Ranking antibody variants against a TF-B3 domain

The target is a TF-B3 domain-containing protein from the willow family, Salicaceae, possibly just one domain of it: MEQVAMEKALSKSDATNNRMELPMESLRNFPIPDGQNYFEFVAMDTVDRPWEFKVSTRNEGKYKKPWMSGQWGSYAHEKGLKKGDRVKLIMQVEGNGVRSYRITAERNLAMGIWIPVEDFAS

The starting binder is an antibody Fv with heavy (HC) and light (LC) variable domains: VH: QVQLVQSGAEVKKPGASVKVSCKASGYTGTIYQINWMRQAPGQGLEWMGWISLGDGDATYADKFQGRVTFTLDTSISTAYMELSRLRSDDTAVYYCARVIEDDDDDDPVKQIWGQGTLVTVSS VL: DVVMTQSPLSLPVTLGQPASISCRSSQSLLYRNRFNILHWYLQKPGQSPQLLIYLASNRASGVPDRFSGSGSGTDFTLKISRVEAEDVGVYYCMQMLELPATFGQGTKLEIK

A model of the two together, with the target as the first chain:
Amino acid sequence: MEQVAMEKALSKSDATNNRMELPMESLRNFPIPDGQNYFEFVAMDTVDRPWEFKVSTRNEGKYKKPWMSGQWGSYAHEKGLKKGDRVKLIMQVEGNGVRSYRITAERNLAMGIWIPVEDFAS
Amino acid sequence: QVQLVQSGAEVKKPGASVKVSCKASGYTGTIYQINWMRQAPGQGLEWMGWISLGDGDATYADKFQGRVTFTLDTSISTAYMELSRLRSDDTAVYYCARVIEDDDDDDPVKQIWGQGTLVTVSS
Amino acid sequence: DVVMTQSPLSLPVTLGQPASISCRSSQSLLYRNRFNILHWYLQKPGQSPQLLIYLASNRASGVPDRFSGSGSGTDFTLKISRVEAEDVGVYYCMQMLELPATFGQGTKLEIK
């Protein structure tokens, strides 16, 4: 079953840094193994290029919000992402229970109408 | 069904500020972006900017930069536009607008606008 | 800023006849060689604007199929195949490829 694992409109910081803030409610879709504070995964983009991402949390008491790092900075830079762009991670649980992830990015160019930022290789 | 309801007309003196509200009612999905426009009497439409849900960042058209502030209170589904240092040429009807998304990306876009708020600036 | 120029600015039309409105931008609105970031609005008398056509040629929800949009790059056209009384109002084209978003001056459609 396919579902949206994470959906966010980027801040300026998200679009320019090597990590983005992950919405707290999204964390359940990135199961961090016992004994560590991060979850690594691969997401395929719309042209089937793989990107390695890492969702991590901090120790209790300092920071509460999770972050996505790994190749995030490279992804954002290569796709030319800007403040206001929308990123989605789509998760599918396969018949064997394995999770697969896809990543898409869209730009709002008509007062709420979203257009893919990478739909065709430039 | 889904509506954007704006606050009522305002009369202001030059130099004052005005704050216009835009409340969404009915079922809506995530509010990603609220755009603000204005229309001077007898004139065309002018885009003022938008606010998005990211880290609360807003984008303003250059001519309003430094005088306009957009805010969003998601707990009551209400966006605000505040315009300061009002001049007589700020007299206009102010509109908010957004898109209503459904689960089917193939469906035609539905965009709704508030009913407009007349702001009159006179001495 | 991108300048949007509409023609004509006043458009008297006989009921049941076709109408055509031109919009030209000062620079190309073609995004990634696929999407024209050009939209059409109608503002009926006493009402808020409503979206008619988005991305040059797609009808918004609830818009009758007598409305169509065409064009690419810098030149765009809105057509109404058979004008009805409810089509009266001011039509605006709008671009949002380059900020600030800008509207054309408007075309006032009237029944003569």

The site centers on a largely hydrophobic target loop running from Asn108 to Phe120, bordered by charged residues including Glu7, Lys83, Arg86 and Lys88. Binder residues are marked HC or LC, unmarked residues are the target's, and numbering is sequential along each chain. All structures and binding effects here are computed predictions, not measurements. Each round is compared with the reference, the best design so far.

1. What happens when HC Q111K is paired with LC L55I? HC Gln111, in CDR-H3, hydrogen-bonds to the backbone of Met111, while LC Leu55 rests against Ile115. The pair ranks far worse than the start. No reliable pose emerges; a lysine charge beside the hydrophobic loop may be costly, but the two effects cannot be separated.

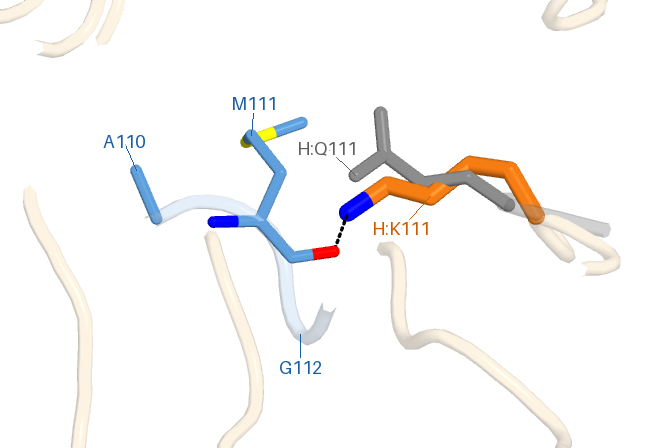
HC Q111K near Ala110, Met111 and Gly112, with the old side chain gray, the new one orange and target residues blue. Here and below, any dashes link polar atoms that lie close in one sampled model; the text follows the consensus of the predictions, so the two can differ.

2. How does HC N35E fare, given that this CDR-H1 asparagine lies against Met111? The predicted effect is strongly negative. The complex cannot be modelled with confidence, but glutamate plausibly brings too much length and an unpaired charge into the space around the methionine.

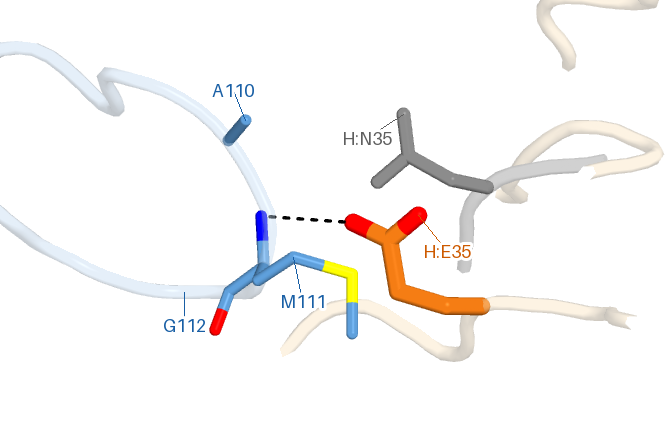
HC N35E beside Ala110, Met111 and Gly112.

3. What does the charge reversal HC D55K do in CDR-H2, where the aspartate only grazes Ser11? Predicted binding is reduced. The lysine finds no lasting partner, and HC Tyr32 loses its packing against Glu7. A positive charge may be unwelcome in a binder loop that approaches Lys83.

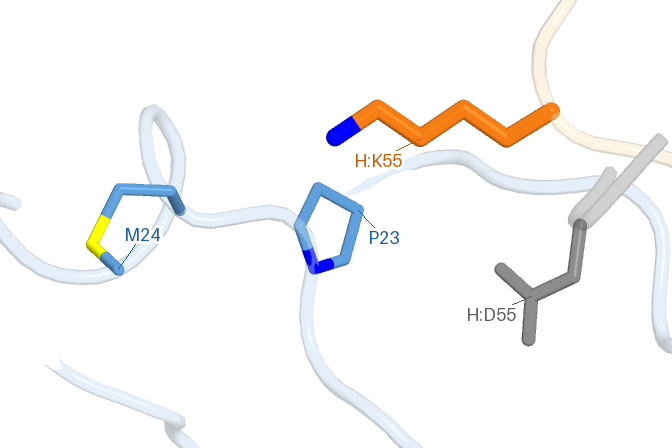
HC D55K with Pro23 and Met24, the old binder overlaid on the new pose.

4. HC Gln33, in CDR-H1, touches Asn108 and hydrogen-bonds to the Gly112 backbone, so what follows from HC Q33W? The variant ranks worse. Tryptophan reaches Gly84, Asn108 and Trp114, but the backbone bond disappears and HC Tyr32 loses contact with Trp114. The extra surface apparently cannot make up for a well-placed polar group.

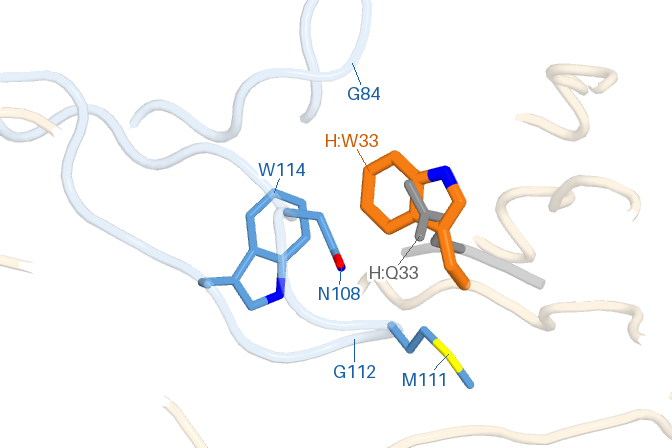
HC Q33W among Gly84, Asn108, Gly112 and Trp114.

5. How does HC N35V compare with the asparagine that sits against Met111? The valine variant is expected to be a weaker binder. It yields no dependable pose to inspect. Since glutamate and valine both fall short, the position seems to prefer a small, neutral, polar side chain.

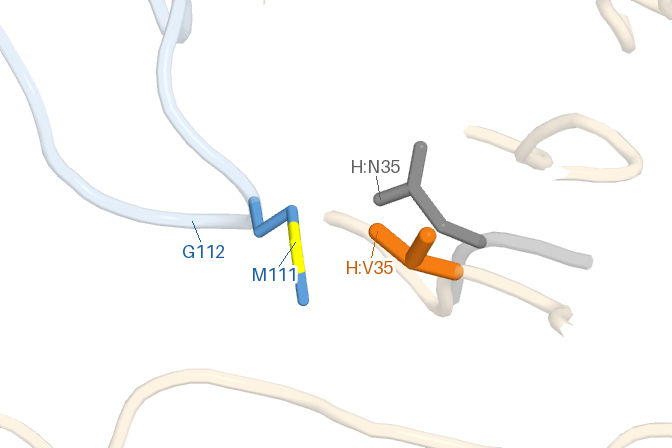
HC N35V next to Met111 and Gly112.

6. What comes of HC A58Q, at a CDR-H2 alanine whose backbone hydrogen-bonds to Lys83? The predicted effect is negative. That bond is lost, and glutamine adds no stable contact. Elsewhere, CDR-L1 gains packing on Asp119 and Phe120, while HC Gln33 leaves Asn108, LC Tyr31 leaves Ile115 and LC Met96 leaves Leu109. The larger side chain may shift how the whole antibody sits.

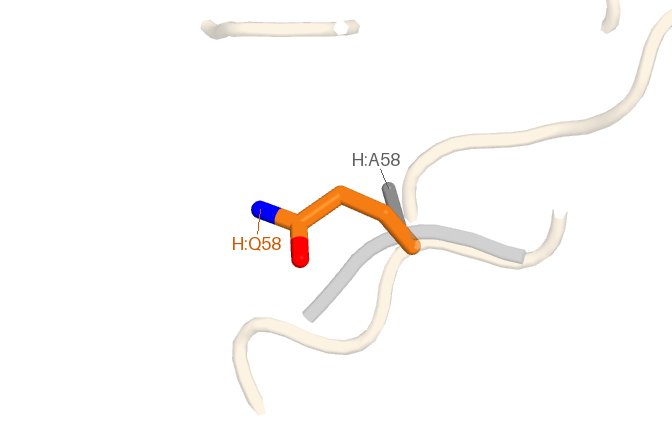
HC A58Q, with the old binder superimposed on the new pose and no target residue near enough to draw.

7. What if HC Q33N and LC R34F come together? HC Gln33 engages Asn108 and the Gly112 backbone, while LC Arg34 forms a salt bridge with Asp119 and leans on Phe120. Predicted binding is reduced. The asparagine only brushes Asn108 and Trp114, and the phenylalanine has no consistent partner. HC Tyr32 also lets go of Glu7 and Arg86, though HC Trp50 picks up Asn108. Asparagine may be too short for the backbone bond, but the lost salt bridge could matter as much.

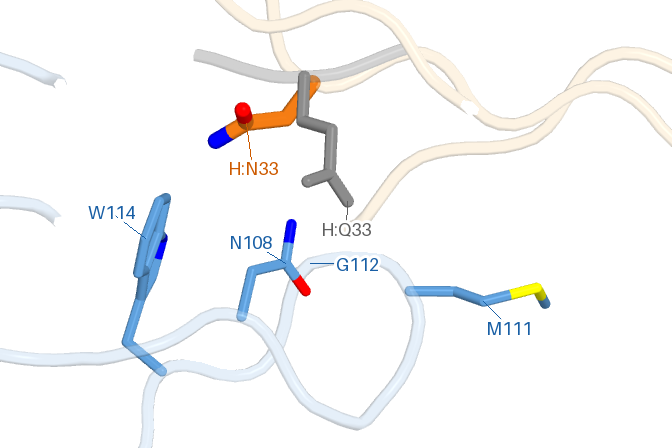
HC Q33N with Asn108, Met111, Gly112 and Trp114.

8. Where does LC I37F rank, replacing a CDR-L1 isoleucine that contacts Leu109? It ranks far worse than the reference, which is still the starting design. There is no trustworthy pose, though a reasonable guess is that the rigid ring crowds the target loop.

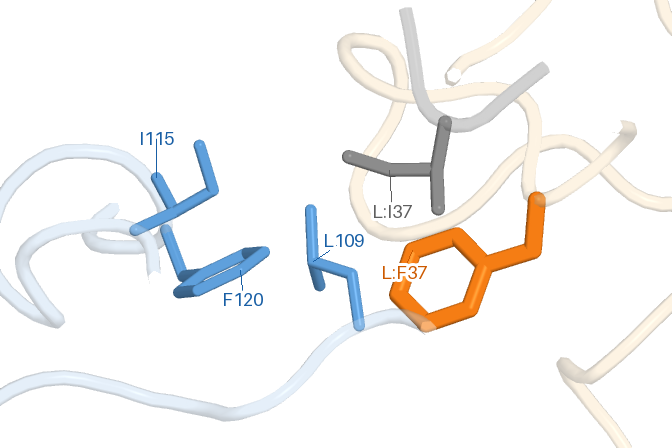
LC I37F near Leu109, Ile115 and Phe120.

9. What is the effect of HC Y32G, when this CDR-H1 tyrosine hydrogen-bonds to Glu7 and packs against it, Ala9, Arg86 and Trp114? Predicted binding is improved, and the variant becomes the reference. Glycine hardly reaches Asn108 and Trp114, and HC Glu101 loses its hydrogen bond to Trp114. However, neighboring HC Ile31 now settles against Glu7, Lys8 and Trp114. Removing the ring probably gives CDR-H1 the room or flexibility to fit differently, a reminder that a well-connected residue is not always the best choice.

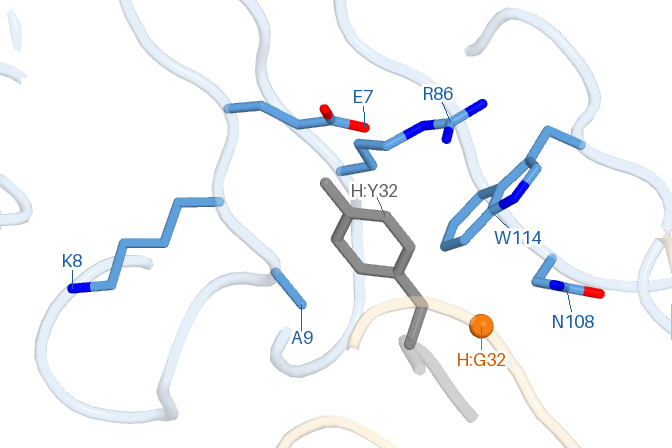
HC Y32G with Glu7, Lys8, Ala9, Arg86, Asn108 and Trp114.

10. Does HC G54S matter, at a CDR-H2 glycine with no regular target contact? The predicted effect is positive, and the replacement is carried forward. Serine merely skims Ala9, which does little to explain the gain. It may steady the shape of CDR-H2.

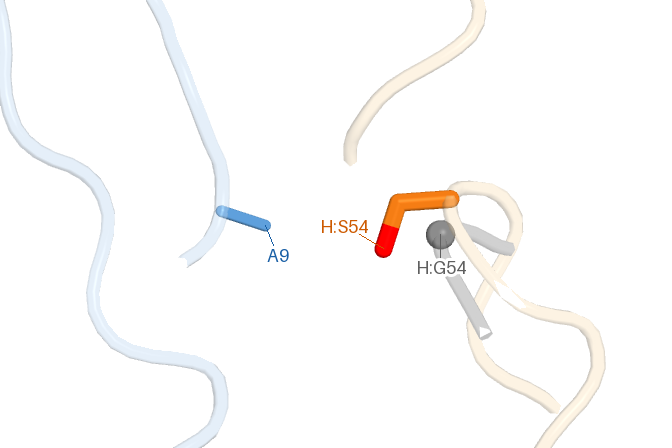
HC G54S beside Ala9.

11. How do LC I37L and LC M96A fare together? In the reference, LC Ile37 only lightly touches Leu109, Ala110 and Ile115, while LC Met96, in CDR-L3, lies against Leu109, Ala110 and Met111. The pair ranks better and joins the reference. Leucine packs against Leu109 and Ile115, and alanine keeps only Ala110. HC Gln33 and HC Asn35 gain hydrogen bonds to the backbones of Leu109 and Met111, respectively, and HC Trp47 meets Ala110, although LC Arg32 loses its bonds to Val117 and Asp119. The target loop may seat more snugly between the chains, but neither replacement can be credited alone.

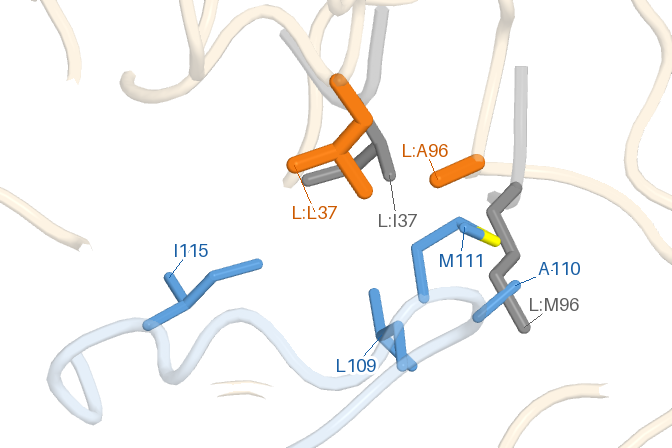
LC M96A and LC I37L around Leu109, Ala110, Met111 and Ile115.

12. What about LC L97D, at a CDR-L3 leucine that makes no sustained contact with the target? Predicted binding is essentially unchanged, so the reference keeps leucine. Aspartate finds no partner either, which may explain the tolerance. Some packing lapses elsewhere, at Leu109, Gly112 and Ile113, without evident cost.

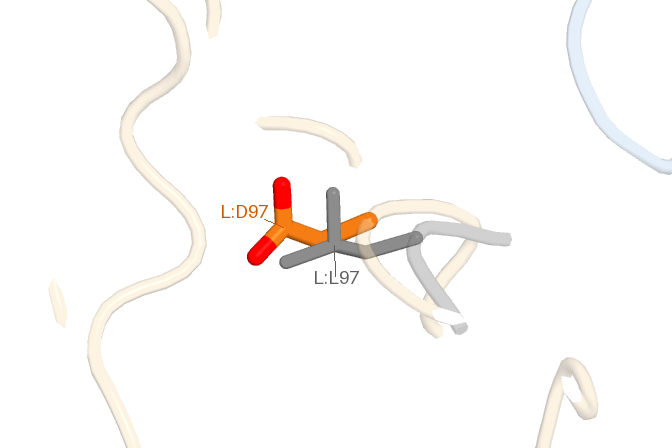
LC L97D, with no target residue close enough to show.

13. What results from combining HC I31D with HC P108T? HC Ile31 rests on Glu7, Lys8 and Trp114, whereas HC Pro108, in CDR-H3, has no steady partner. This variant is expected to be a weaker binder and is set aside. Aspartate keeps Trp114 and forms a salt bridge with Arg86, but sits near the like-charged Glu7; threonine stays unengaged. HC Gln33 gains a hydrogen bond to Asn108, while HC Asp105 loses its salt bridge to Lys88. Repulsion and lost packing may outweigh the gains, though removing proline could also reshape CDR-H3.

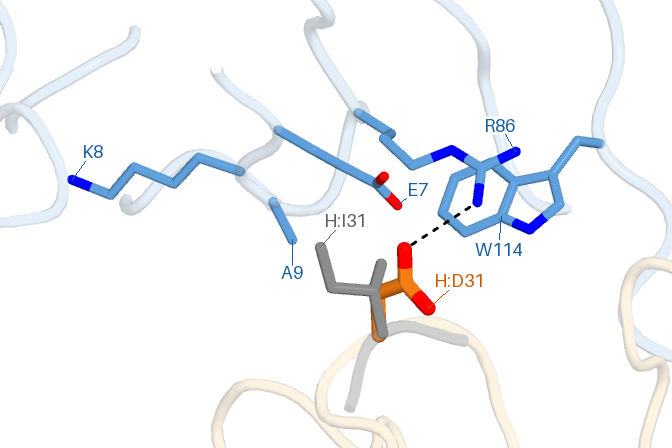
HC I31D among Glu7, Lys8, Ala9, Arg86 and Trp114.

14. What does HC D105E do to a CDR-H3 aspartate that pairs with Lys88? The variant ranks about the same, and the reference stands. Glutamate holds no lasting contact, and LC Leu55 takes over from HC Val109 against Ile113. The salt bridge seems dispensable, as exposed charge pairs often are.

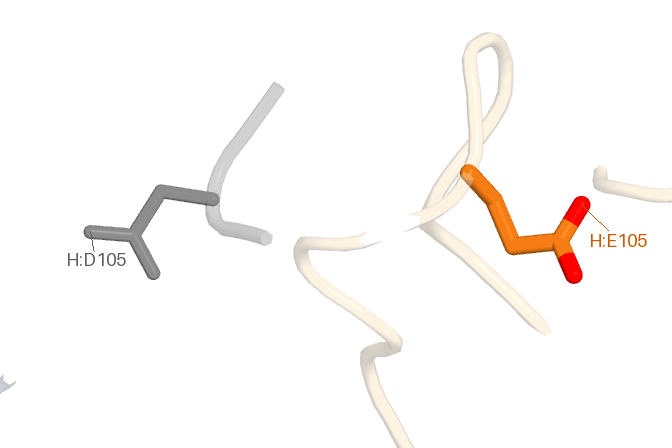
HC D105E, with the old binder laid over the new pose and no target residue within drawing range.

The best design overall carries HC Y32G, HC G54S, LC I37L and LC M96A, has a confidently predicted interface, and ranks far better than the start: VH: QVQLVQSGAEVKKPGASVKVSCKASGYTGTIGQINWMRQAPGQGLEWMGWISLSDGDATYADKFQGRVTFTLDTSISTAYMELSRLRSDDTAVYYCARVIEDDDDDDPVKQIWGQGTLVTVSS VL: DVVMTQSPLSLPVTLGQPASISCRSSQSLLYRNRFNLLHWYLQKPGQSPQLLIYLASNRASGVPDRFSGSGSGTDFTLKISRVEAEDVGVYYCMQALELPATFGQGTKLEIK

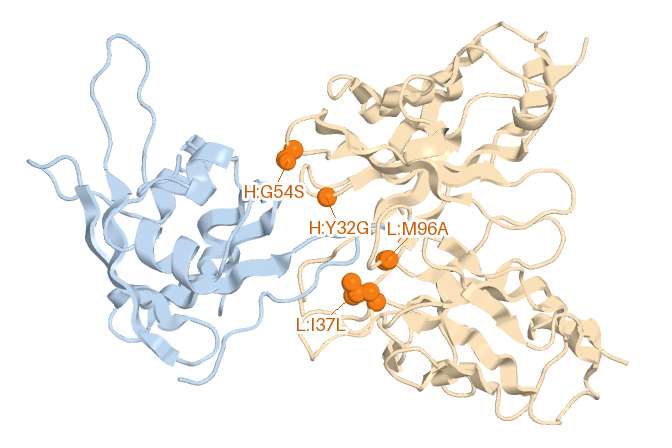
The whole final complex, with the target pale blue, the binder pale orange and side chains that differ from the start as orange spheres.

The predictions favor a binder that encloses the target loop in hydrophobic side chains while hydrogen-bonding to its backbone. HC Met37, HC Trp113 and LC Met94 surround Met111, and HC Trp47, HC Trp50, LC Tyr31, LC Tyr54 and LC Leu55 cover its hydrophobic neighbors. Neutral amides at HC Gln33, HC Asn35 and HC Gln111 supply the backbone bonds, and every variant that alters one ranks worse.

Fit appears to count for more than bulk. The favored arrangement pairs LC Leu37 with a small LC Ala96, and puts HC Gly32 beside an aliphatic HC Ile31. At the rim, it has HC Ser54, acidic HC Asp55 and HC Asp57 facing Lys83, and HC Glu101 facing Arg86; LC position 97 and HC position 105 look more tolerant. The predictions argue against charges beside Met111, large rings at HC position 33 or LC position 37, lysine at HC position 55 and glutamine at HC position 58.